A lone histidine stands on one strand of this target, its ring flanked by a glutamine on one side and a serine and valines on the other. Greasy side chains dominate the rest of the patch, with a proline and charged residues at one edge. The target is the ATP synthase epsilon chain from a Planctomycetota bacterium, a subunit of the enzyme's rotating stalk. The binder is a nanobody, which meets it through three loops, CDR1, CDR2 and CDR3.

No laboratory binding measurements stand behind this account: the structures and the outcomes alike are computed.

Target sequence: MAQSKGIELVVVTPERQVLSQTVHSVVIPAHDGELGVLPGRASLMCELGIGQLRYSDAAGEHRLFIDGGFAQVHQNSVAVLTTRALSSGEITDDLIRGEESAESGAAARPAAQRQLAHRRVSVMRALRPTRR
Starting nanobody: QVQLVESGGGLVQAGGSLRLSCAASRRTYGIITMAWFRQAPGKEREFVAKIERYIGTTTYGDSVKGRFTISRDNAEYLVYLQMDSLKPEDTAVYYCAAEDFFSRRSSPDDFDYWGQGTQVTVSS

The two are predicted to dock like this:
Amino acid sequence: MAQSKGIELVVVTPERQVLSQTVHSVVIPAHDGELGVLPGRASLMCELGIGQLRYSDAAGEHRLFIDGGFAQVHQNSVAVLTTRALSSGEITDDLIRGEESAESGAAARPAAQRQLAHRRVSVMRALRPTRR
Amino acid sequence: QVQLVESGGGLVQAGGSLRLSCAASRRTYGIITMAWFRQAPGKEREFVAKIERYIGTTTYGDSVKGRFTISRDNAEYLVYLQMDSLKPEDTAVYYCAAEDFFSRRSSPDDFDYWGQGTQVTVSS
Repeated sequence: MAQSKGIELVVVTPERQVLSQTVHSVVIPAHDGELGVLPGRASLMCELGIGQLRYSDAAGEHRLFIDGGFAQVHQNSVAVLTTRALSSGEITDDLIRGEESAESGAAARPAAQRQLAHRRVSVMRALRPTRR
Repeated sequence: QVQLVESGGGLVQAGGSLRLSCAASRRTYGIITMAWFRQAPGKEREFVAKIERYIGTTTYGDSVKGRFTISRDNAEYLVYLQMDSLKPEDTAVYYCAAEDFFSRRSSPDDFDYWGQGTQVTVSS
């Protein structure tokens, strides 16, 4: 096989490269819904919403919180550029409280901004493995 | 602050080759596109080539297709322009540019970082 089976997935923020690996499949949180990517997919570019990036490898399925951004998909490559990408282990109660405070506190309170902050909290809570 | 620095320009005979390099002064994960533009005296700036950093897609201006090749070294934040079969019409100042997704943009073809340029002169 000229290349390993799968997709070259790169996830970056302004501060770091969060992930760079070959994966079996990727589901990206596009602005208007989830978009699955398999090897050989036709090219596209899309705006990301606040949601989960899901990918699978030999160890199973993995998930990252994605705080909007942009994805490029071409052949066997996916690049995700986002302001934040967090694993479930990186999402703490303090972080969620910080997002809740920003939702209600000193930040401007237009309805759209409140909806985005609420969406962040909702996705973060869903990613906590012991969330009950 | 990111600076782009071009190198490799010079004087070359028609039919010859040059290789331009562009280096970013520091690591920026948000650079998604790197490109070359050129400007001859009295003319508007012309798109030459671009490369998508992470997915590798390349695009060329019609006047250089088949003669110029853009490539990248992502580990070093370098972009190259191999210019073959050079013609006197290729004489220009060549500028490196980069689009950073995390910088504010208002329209297509807005590049966030620009180099100072390197002169390429092709004599007949």

Numbering runs sequentially along each chain. The histidine is target His74. In the starting model, binder Ile55 covers it, Tyr54 rests on target Val10, Val12 and Ala79, and Tyr29 lies over Val12, Glu15, Arg16 and Gln17. Ile32 meets Leu81, while Phe101 and Phe102 cover the ground from Phe70 to Thr83. Each step below is compared with the parent sequence, the best design so far.

### Step 1: positions 54, 101 and 102

With p.Tyr54Ile, p.Phe101Val and p.Phe102His, the binder was predicted to hold the target far less firmly, so the parent sequence stayed as it was. Tyr54 is in CDR2 and the two phenylalanines are in CDR3, where they touched Gly69, Phe70 and Leu81, and Thr13 through Thr83. The variant had no reliable predicted placement. Losing three aromatic or greasy surfaces at once may explain it, but the mutations can't be separated.

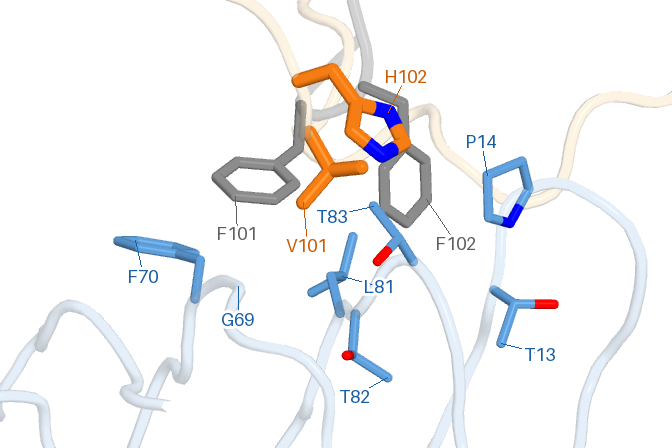
Binder p.Phe101Val and p.Phe102His near target Pro14, Phe70 and Leu81, with old side chains gray, new ones orange and target residues blue. Only one of the repeated predictions is pictured each time, with dashes for its possible hydrogen bonds; a bond that most other predictions lack is treated as absent in the text.

### Step 2: positions 52 and 57

The predicted effect of p.Glu52Trp and p.Thr57Leu on target engagement was a clear improvement, and both were carried forward. Both sit in CDR2. Glu52 had only grazed target Gln72; Trp52 lay against Gln72 and Met45. Leu57 turned Thr57's light touch on His74 into a proper contact. Replacing a charge and a small polar group with larger, greasier side chains probably suits this surface.

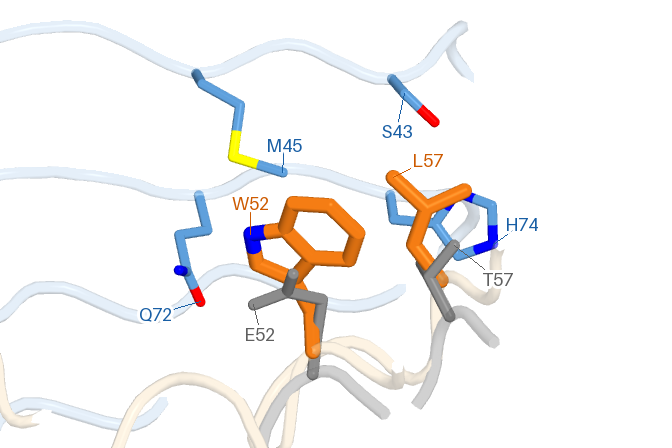
Binder p.Glu52Trp and p.Thr57Leu beside target Met45, Gln72 and His74.

### Step 3: positions 29 and 101

Annotated briefly, p.Tyr29Thr with p.Phe101Arg was probably a much worse binder, and neither was kept. Tyr29, in CDR1, had covered Val12, Glu15, Arg16 and Gln17; Phe101 had sat on Gly69, Phe70 and Leu81. With both replaced, the model could not settle on a binding position. Arginine's charge is probably a poor match for Phe70 and Leu81, though the threonine may share the blame.

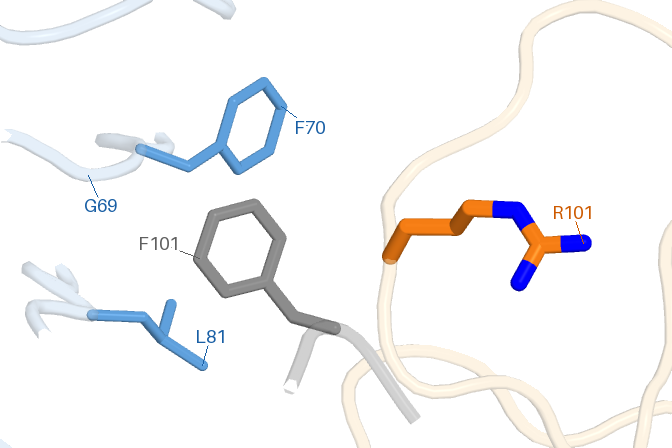
Binder p.Phe101Arg placed over target Gly69, Phe70 and Leu81.

### Step 4: positions 55, 99 and 105

Under p.Ile55Val, p.Glu99Lys and p.Arg105Asp, predicted affinity for the target went up plainly, and all three joined the parent sequence. Val55, in CDR2, kept Ile55's contacts with Gln72, His74 and Ser77 and added Val78. Nearby, Ile32 gained Phe70 and a backbone hydrogen bond to Gln72, and Trp52 gained Leu44. The slightly smaller valine may allow a closer fit. Positions 99 and 105, in CDR3, had no steady target contact before or after, so their share is unexplained.

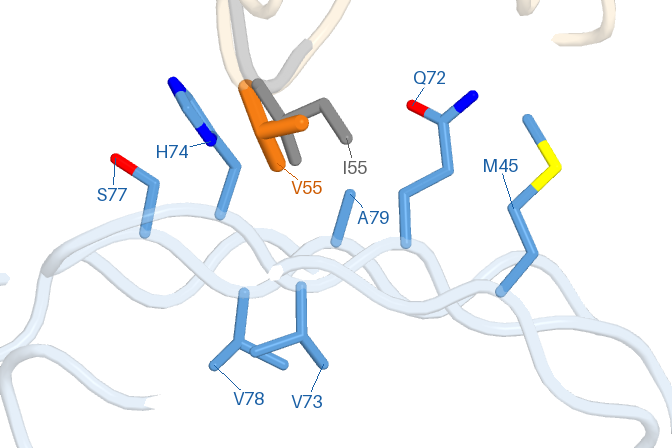
Binder p.Ile55Val among target Gln72, His74, Ser77 and Val78.

### Step 5: positions 57 and 101

The way I see it, p.Leu57Phe with p.Phe101His was a large predicted loss for binding, and the parent sequence stood. Phe57 kept His74 and added Ser43, so its own contacts don't account for the drop. His101 only brushed Phe70, without Phe101's hold on Gly69 and Leu81, and neighboring Phe102 let go of Thr13 and Pro14. Histidine is smaller and more polar than phenylalanine, which probably hurt here.

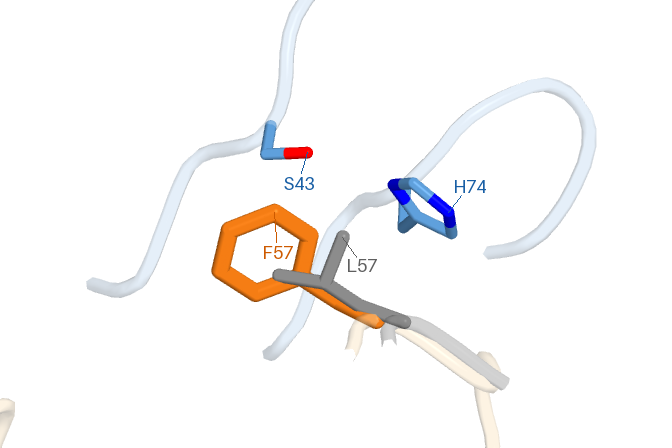
Binder p.Leu57Phe close to target Ser43 and His74.

### Step 6: positions 30 and 57

With p.Gly30Tyr and p.Leu57Gln, the binder was expected to hold the target far less firmly; both were dropped. Gly30, in CDR1, had just grazed Leu81, whereas Tyr30 reached Pro14. Gln57 stayed on His74. Around them, Tyr29 lost Val12, Ile32 lost Phe70 and Tyr54 lost Val10. A bulky ring in place of glycine probably disturbed its neighbors, though glutamine's polarity could also have counted.

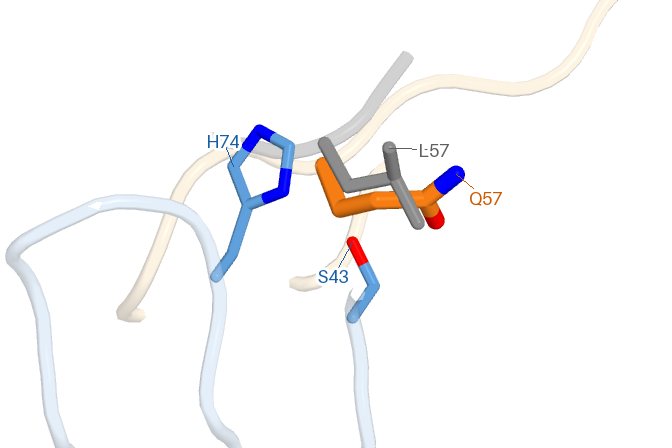
Binder p.Leu57Gln next to target Ser43 and His74.

### Step 7: positions 30, 55 and 57

The predicted effect of p.Gly30Ser, p.Val55Leu and p.Leu57Thr on target engagement was a large reduction, leaving the parent sequence in place. Val55 had touched Gln72, His74, Ser77 and Val78, and Leu57 had covered His74. The new trio gave no dependable docked arrangement. Leucine branches farther from the backbone than valine or isoleucine, which may suit this spot poorly, but nothing here isolates it.

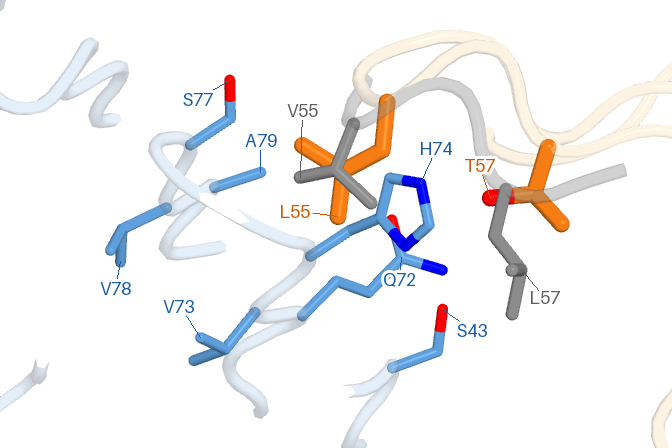
Binder p.Val55Leu and p.Leu57Thr around target Gln72, His74 and Val78.

### Step 8: positions 29 and 56

In short, p.Tyr29Lys plus p.Gly56Ser: probably a much worse binder, and not carried forward. Tyr29 had spread over Val12, Glu15, Arg16 and Gln17, while Gly56, in CDR2, had lightly touched His74. No trustworthy pose came out for the pair. Lysine lacks tyrosine's ring and may be repelled by Arg16, though Glu15 next door would attract it.

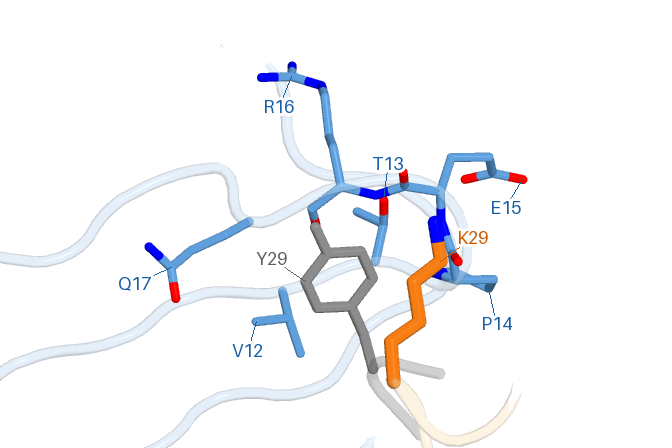
Binder p.Tyr29Lys over target Val12, Glu15, Arg16 and Gln17.

### Step 9: positions 56 and 102

Under p.Gly56Tyr and p.Phe102Leu, predicted affinity for the target went down sharply, so both were set aside. Tyr56 touched His74 no better than glycine had. Leu102 merely grazed Pro14 and Thr83, where Phe102 had held Thr13, Pro14, Leu81 and Thr82. Tyr29 also lost Gln17, and Tyr54 lost Val10. Leucine's smaller, ringless side chain probably covers this edge less well.

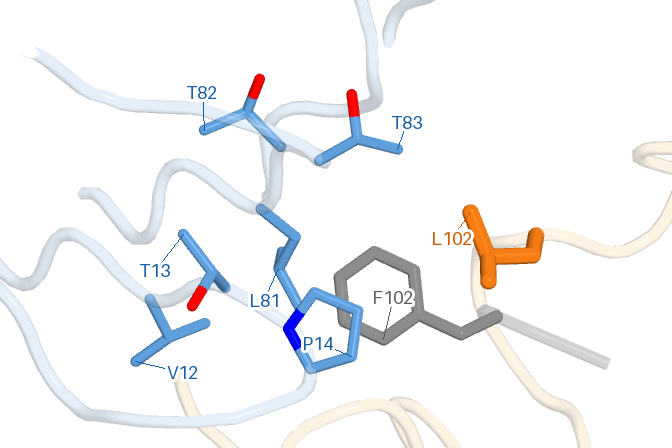
Binder p.Phe102Leu facing target Thr13, Pro14, Leu81 and Thr82.

### Step 10: positions 56 and 57

To my eye, p.Gly56Asn with p.Leu57Tyr was a plain predicted loss for binding, and the parent sequence was unchanged. Asn56 formed a backbone hydrogen bond to His74, and Tyr57 touched both Ser43 and His74. Against those gains, Val55 lost Val78. On paper the local contacts look richer, so they don't explain the result.

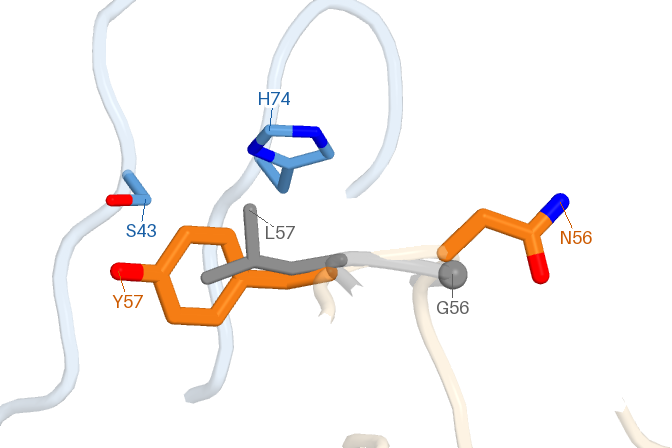
Binder p.Gly56Asn and p.Leu57Tyr at target Ser43 and His74.

### Step 11: positions 29, 52 and 101

With p.Tyr29Phe, p.Trp52Gly and p.Phe101Ala, the binder was predicted to hold the target far less firmly, and none was kept. Phe29 lacks only tyrosine's hydroxyl. The other two remove far more: Trp52 had covered Ser43, Leu44, Met45 and Gln72, and Phe101 had covered Gly69, Phe70 and Leu81. The prediction offered no firm placement. Lost greasy surface is a likely cause, but the share of each mutation is unknown.

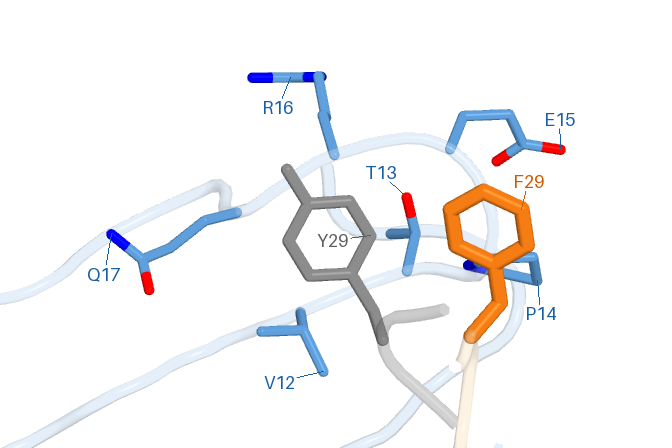
Binder p.Tyr29Phe near target Val12, Glu15, Arg16 and Gln17.

### Step 12: positions 53 and 101

The predicted effect of p.Arg53Trp and p.Phe101Val on target engagement was a clear improvement, and both entered the parent sequence. Trp53, in CDR2, still only skimmed Gln72, as Arg53 had. Val101 kept Phe70 and Leu81 but gave up Gly69, and Ile32 exchanged Phe70 for Gln72. Valine is probably still greasy enough for its two remaining partners, yet the contacts don't show where the gain came from.

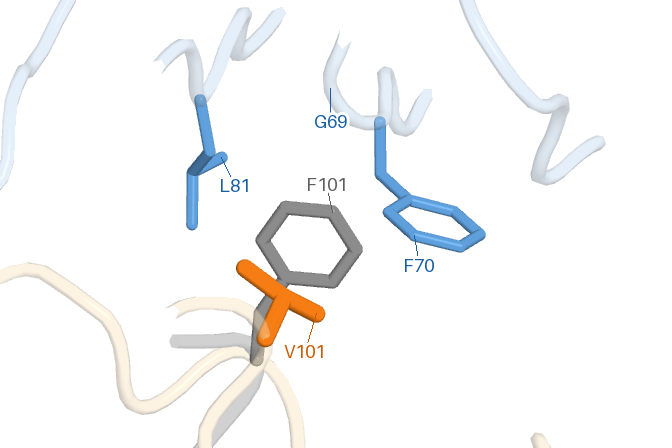
Binder p.Phe101Val against target Gly69, Phe70 and Leu81.

### Step 13: positions 54, 57 and 101

One line for p.Tyr54His, p.Leu57Glu and p.Val101Phe: probably a much worse binder, with nothing carried forward. His54 kept Ala79 and Leu81 but lost Val10 and Val12. Glu57 hydrogen-bonded to Ser43 and His74 and still packed against His74, while Phe101 regained Gly69. The new contacts did not rescue the prediction; histidine, smaller than tyrosine, probably covers the two valines less well.

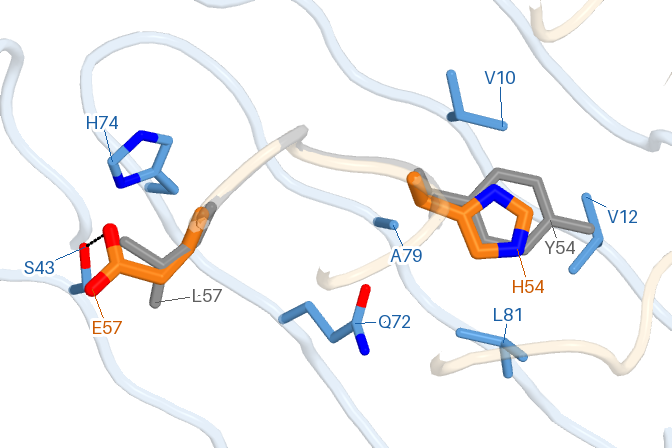
Binder p.Tyr54His and p.Leu57Glu with target Val10, Val12, Ser43 and His74.

### Step 14: positions 30, 101 and 102

Under p.Gly30Trp, p.Val101Met and p.Phe102Val, predicted affinity for the target fell heavily, and the parent sequence held. Trp30 reached Pro14. Met101 kept Leu81 and picked up Thr82 but lost Phe70. Val102 had no steady contact at all, where Phe102 had spanned Thr13, Pro14, Leu81, Thr82 and Thr83. Valine is probably too small to replace that ring, although the three mutations came together.

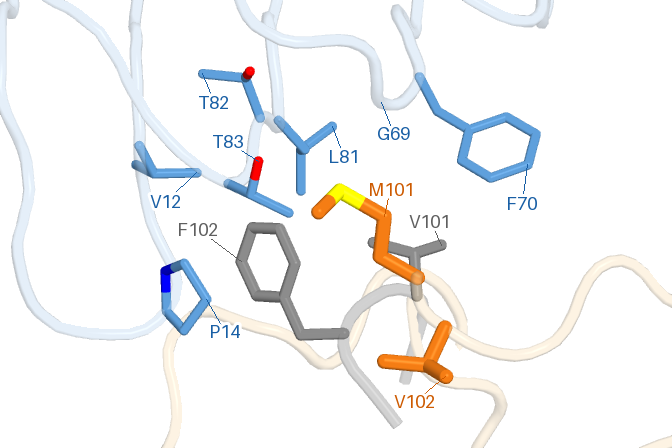
Binder p.Val101Met and p.Phe102Val by target Pro14, Phe70, Leu81 and Thr82.

### Step 15: positions 29 and 57

As I read it, p.Tyr29Leu with p.Leu57Arg was a large predicted loss for binding, and neither was retained. Tyr29 had covered Val12, Glu15, Arg16 and Gln17, and Leu57 had rested on His74. The pair left the binder without a credible predicted position. Leucine has no aromatic ring, and arginine brings charge to a spot held by a greasy side chain; either could matter.

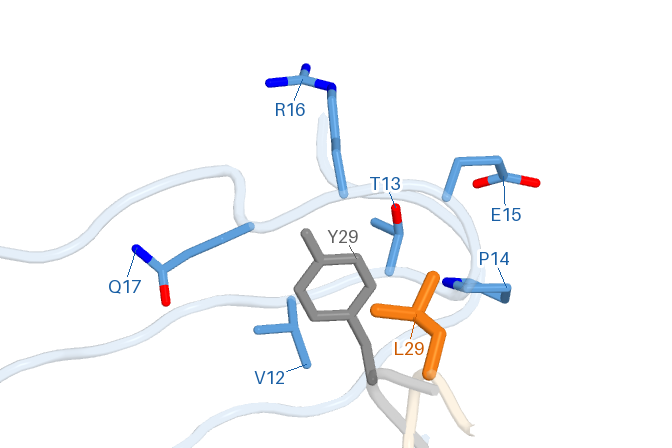
Binder p.Tyr29Leu above target Val12, Glu15, Arg16 and Gln17.

### Step 16: positions 30 and 32

With p.Gly30Asp and p.Ile32Phe, the binder was expected to hold the target far less firmly, so both were discarded. Ile32, in CDR1, had packed against Gln72 and Leu81, with a backbone hydrogen bond to Gln72; Gly30 had brushed Leu81. The modelled complex lost any clear arrangement. Phenylalanine may be too large for isoleucine's place, or aspartate's charge may be unwelcome beside Leu81.

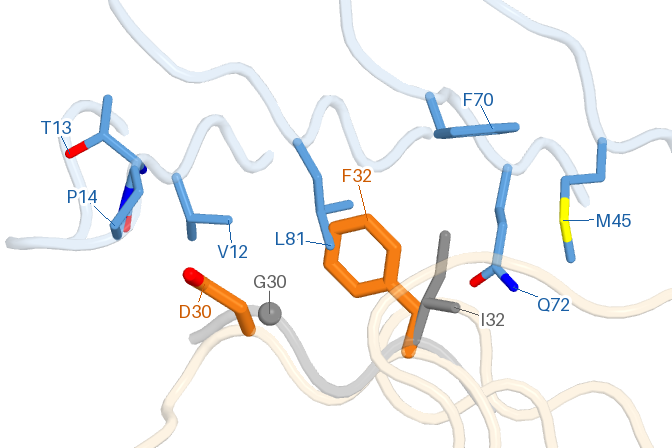
Binder p.Gly30Asp and p.Ile32Phe near target Phe70, Gln72 and Leu81.

### Step 17: positions 52 and 55

The predicted effect of p.Trp52Phe and p.Val55Pro on target engagement was a large reduction, and the parent sequence was kept. The binder also settled in a different pose. Phe52 met Pro14 instead of Leu44, Met45 and Gln72; Pro55 met Pro14 and Thr83 instead of Gln72, His74, Ser77 and Val78. Proline's rigidity may have reshaped the loop, though the smaller ring at 52 could also contribute.

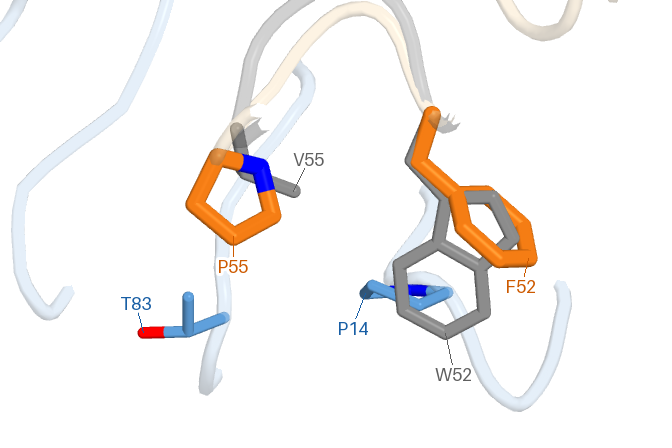
Binder p.Trp52Phe and p.Val55Pro with target Pro14 and Thr83.

### What this target wants from a binder

The overall best was the sequence reached at step 12, predicted to be far better than the start. It carries p.Glu52Trp, p.Arg53Trp, p.Ile55Val, p.Thr57Leu, p.Glu99Lys, p.Phe101Val and p.Arg105Asp.

Final nanobody: QVQLVESGGGLVQAGGSLRLSCAASRRTYGIITMAWFRQAPGKEREFVAKIWWYVGLTTYGDSVKGRFTISRDNAEYLVYLQMDSLKPEDTAVYYCAAKDVFSRDSSPDDFDYWGQGTQVTVSS

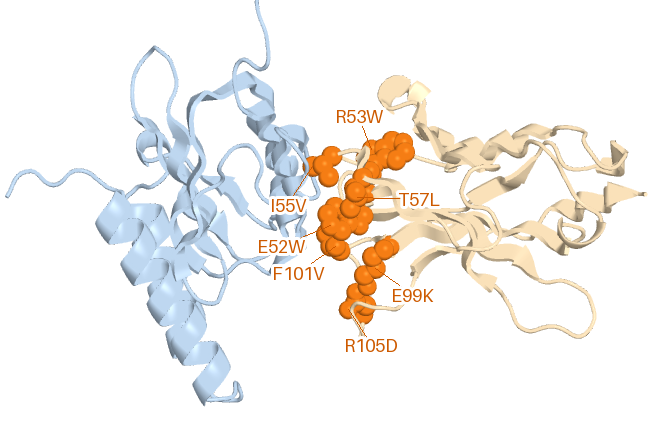
The whole final complex, with the target pale blue, the binder pale orange and the side chains that differ from the start shown as orange spheres.

The predictions favor greasy and aromatic side chains across most of this site. In CDR2, they favor tryptophan at 52 over Leu44, Met45 and Gln72, tyrosine at 54 over Val10, Val12, Ala79 and Leu81, and valine at 55 beside His74 and Val78. Leucine at 57 suits His74; polar, charged and aromatic replacements all came in losing combinations, even when they gained contacts.

In CDR1, tyrosine at 29 covers the mixed edge from Val12 to Gln17, and isoleucine at 32 serves Gln72 and Leu81. In CDR3, phenylalanine at 102 spans Thr13 to Thr83, and every smaller replacement tried there lost. Valine at 101 works in the final setting, on Phe70 and Leu81.

What to avoid, with due doubt because every step combined mutations: side chains at glycines 30 and 56, charge at 101, and proline or leucine at 55. The benefits of Trp53, Lys99 and Asp105 remain unproven individually, since their contacts explain little. An added contact alone is a weak guide here: several variants gained one and were still predicted to bind less well.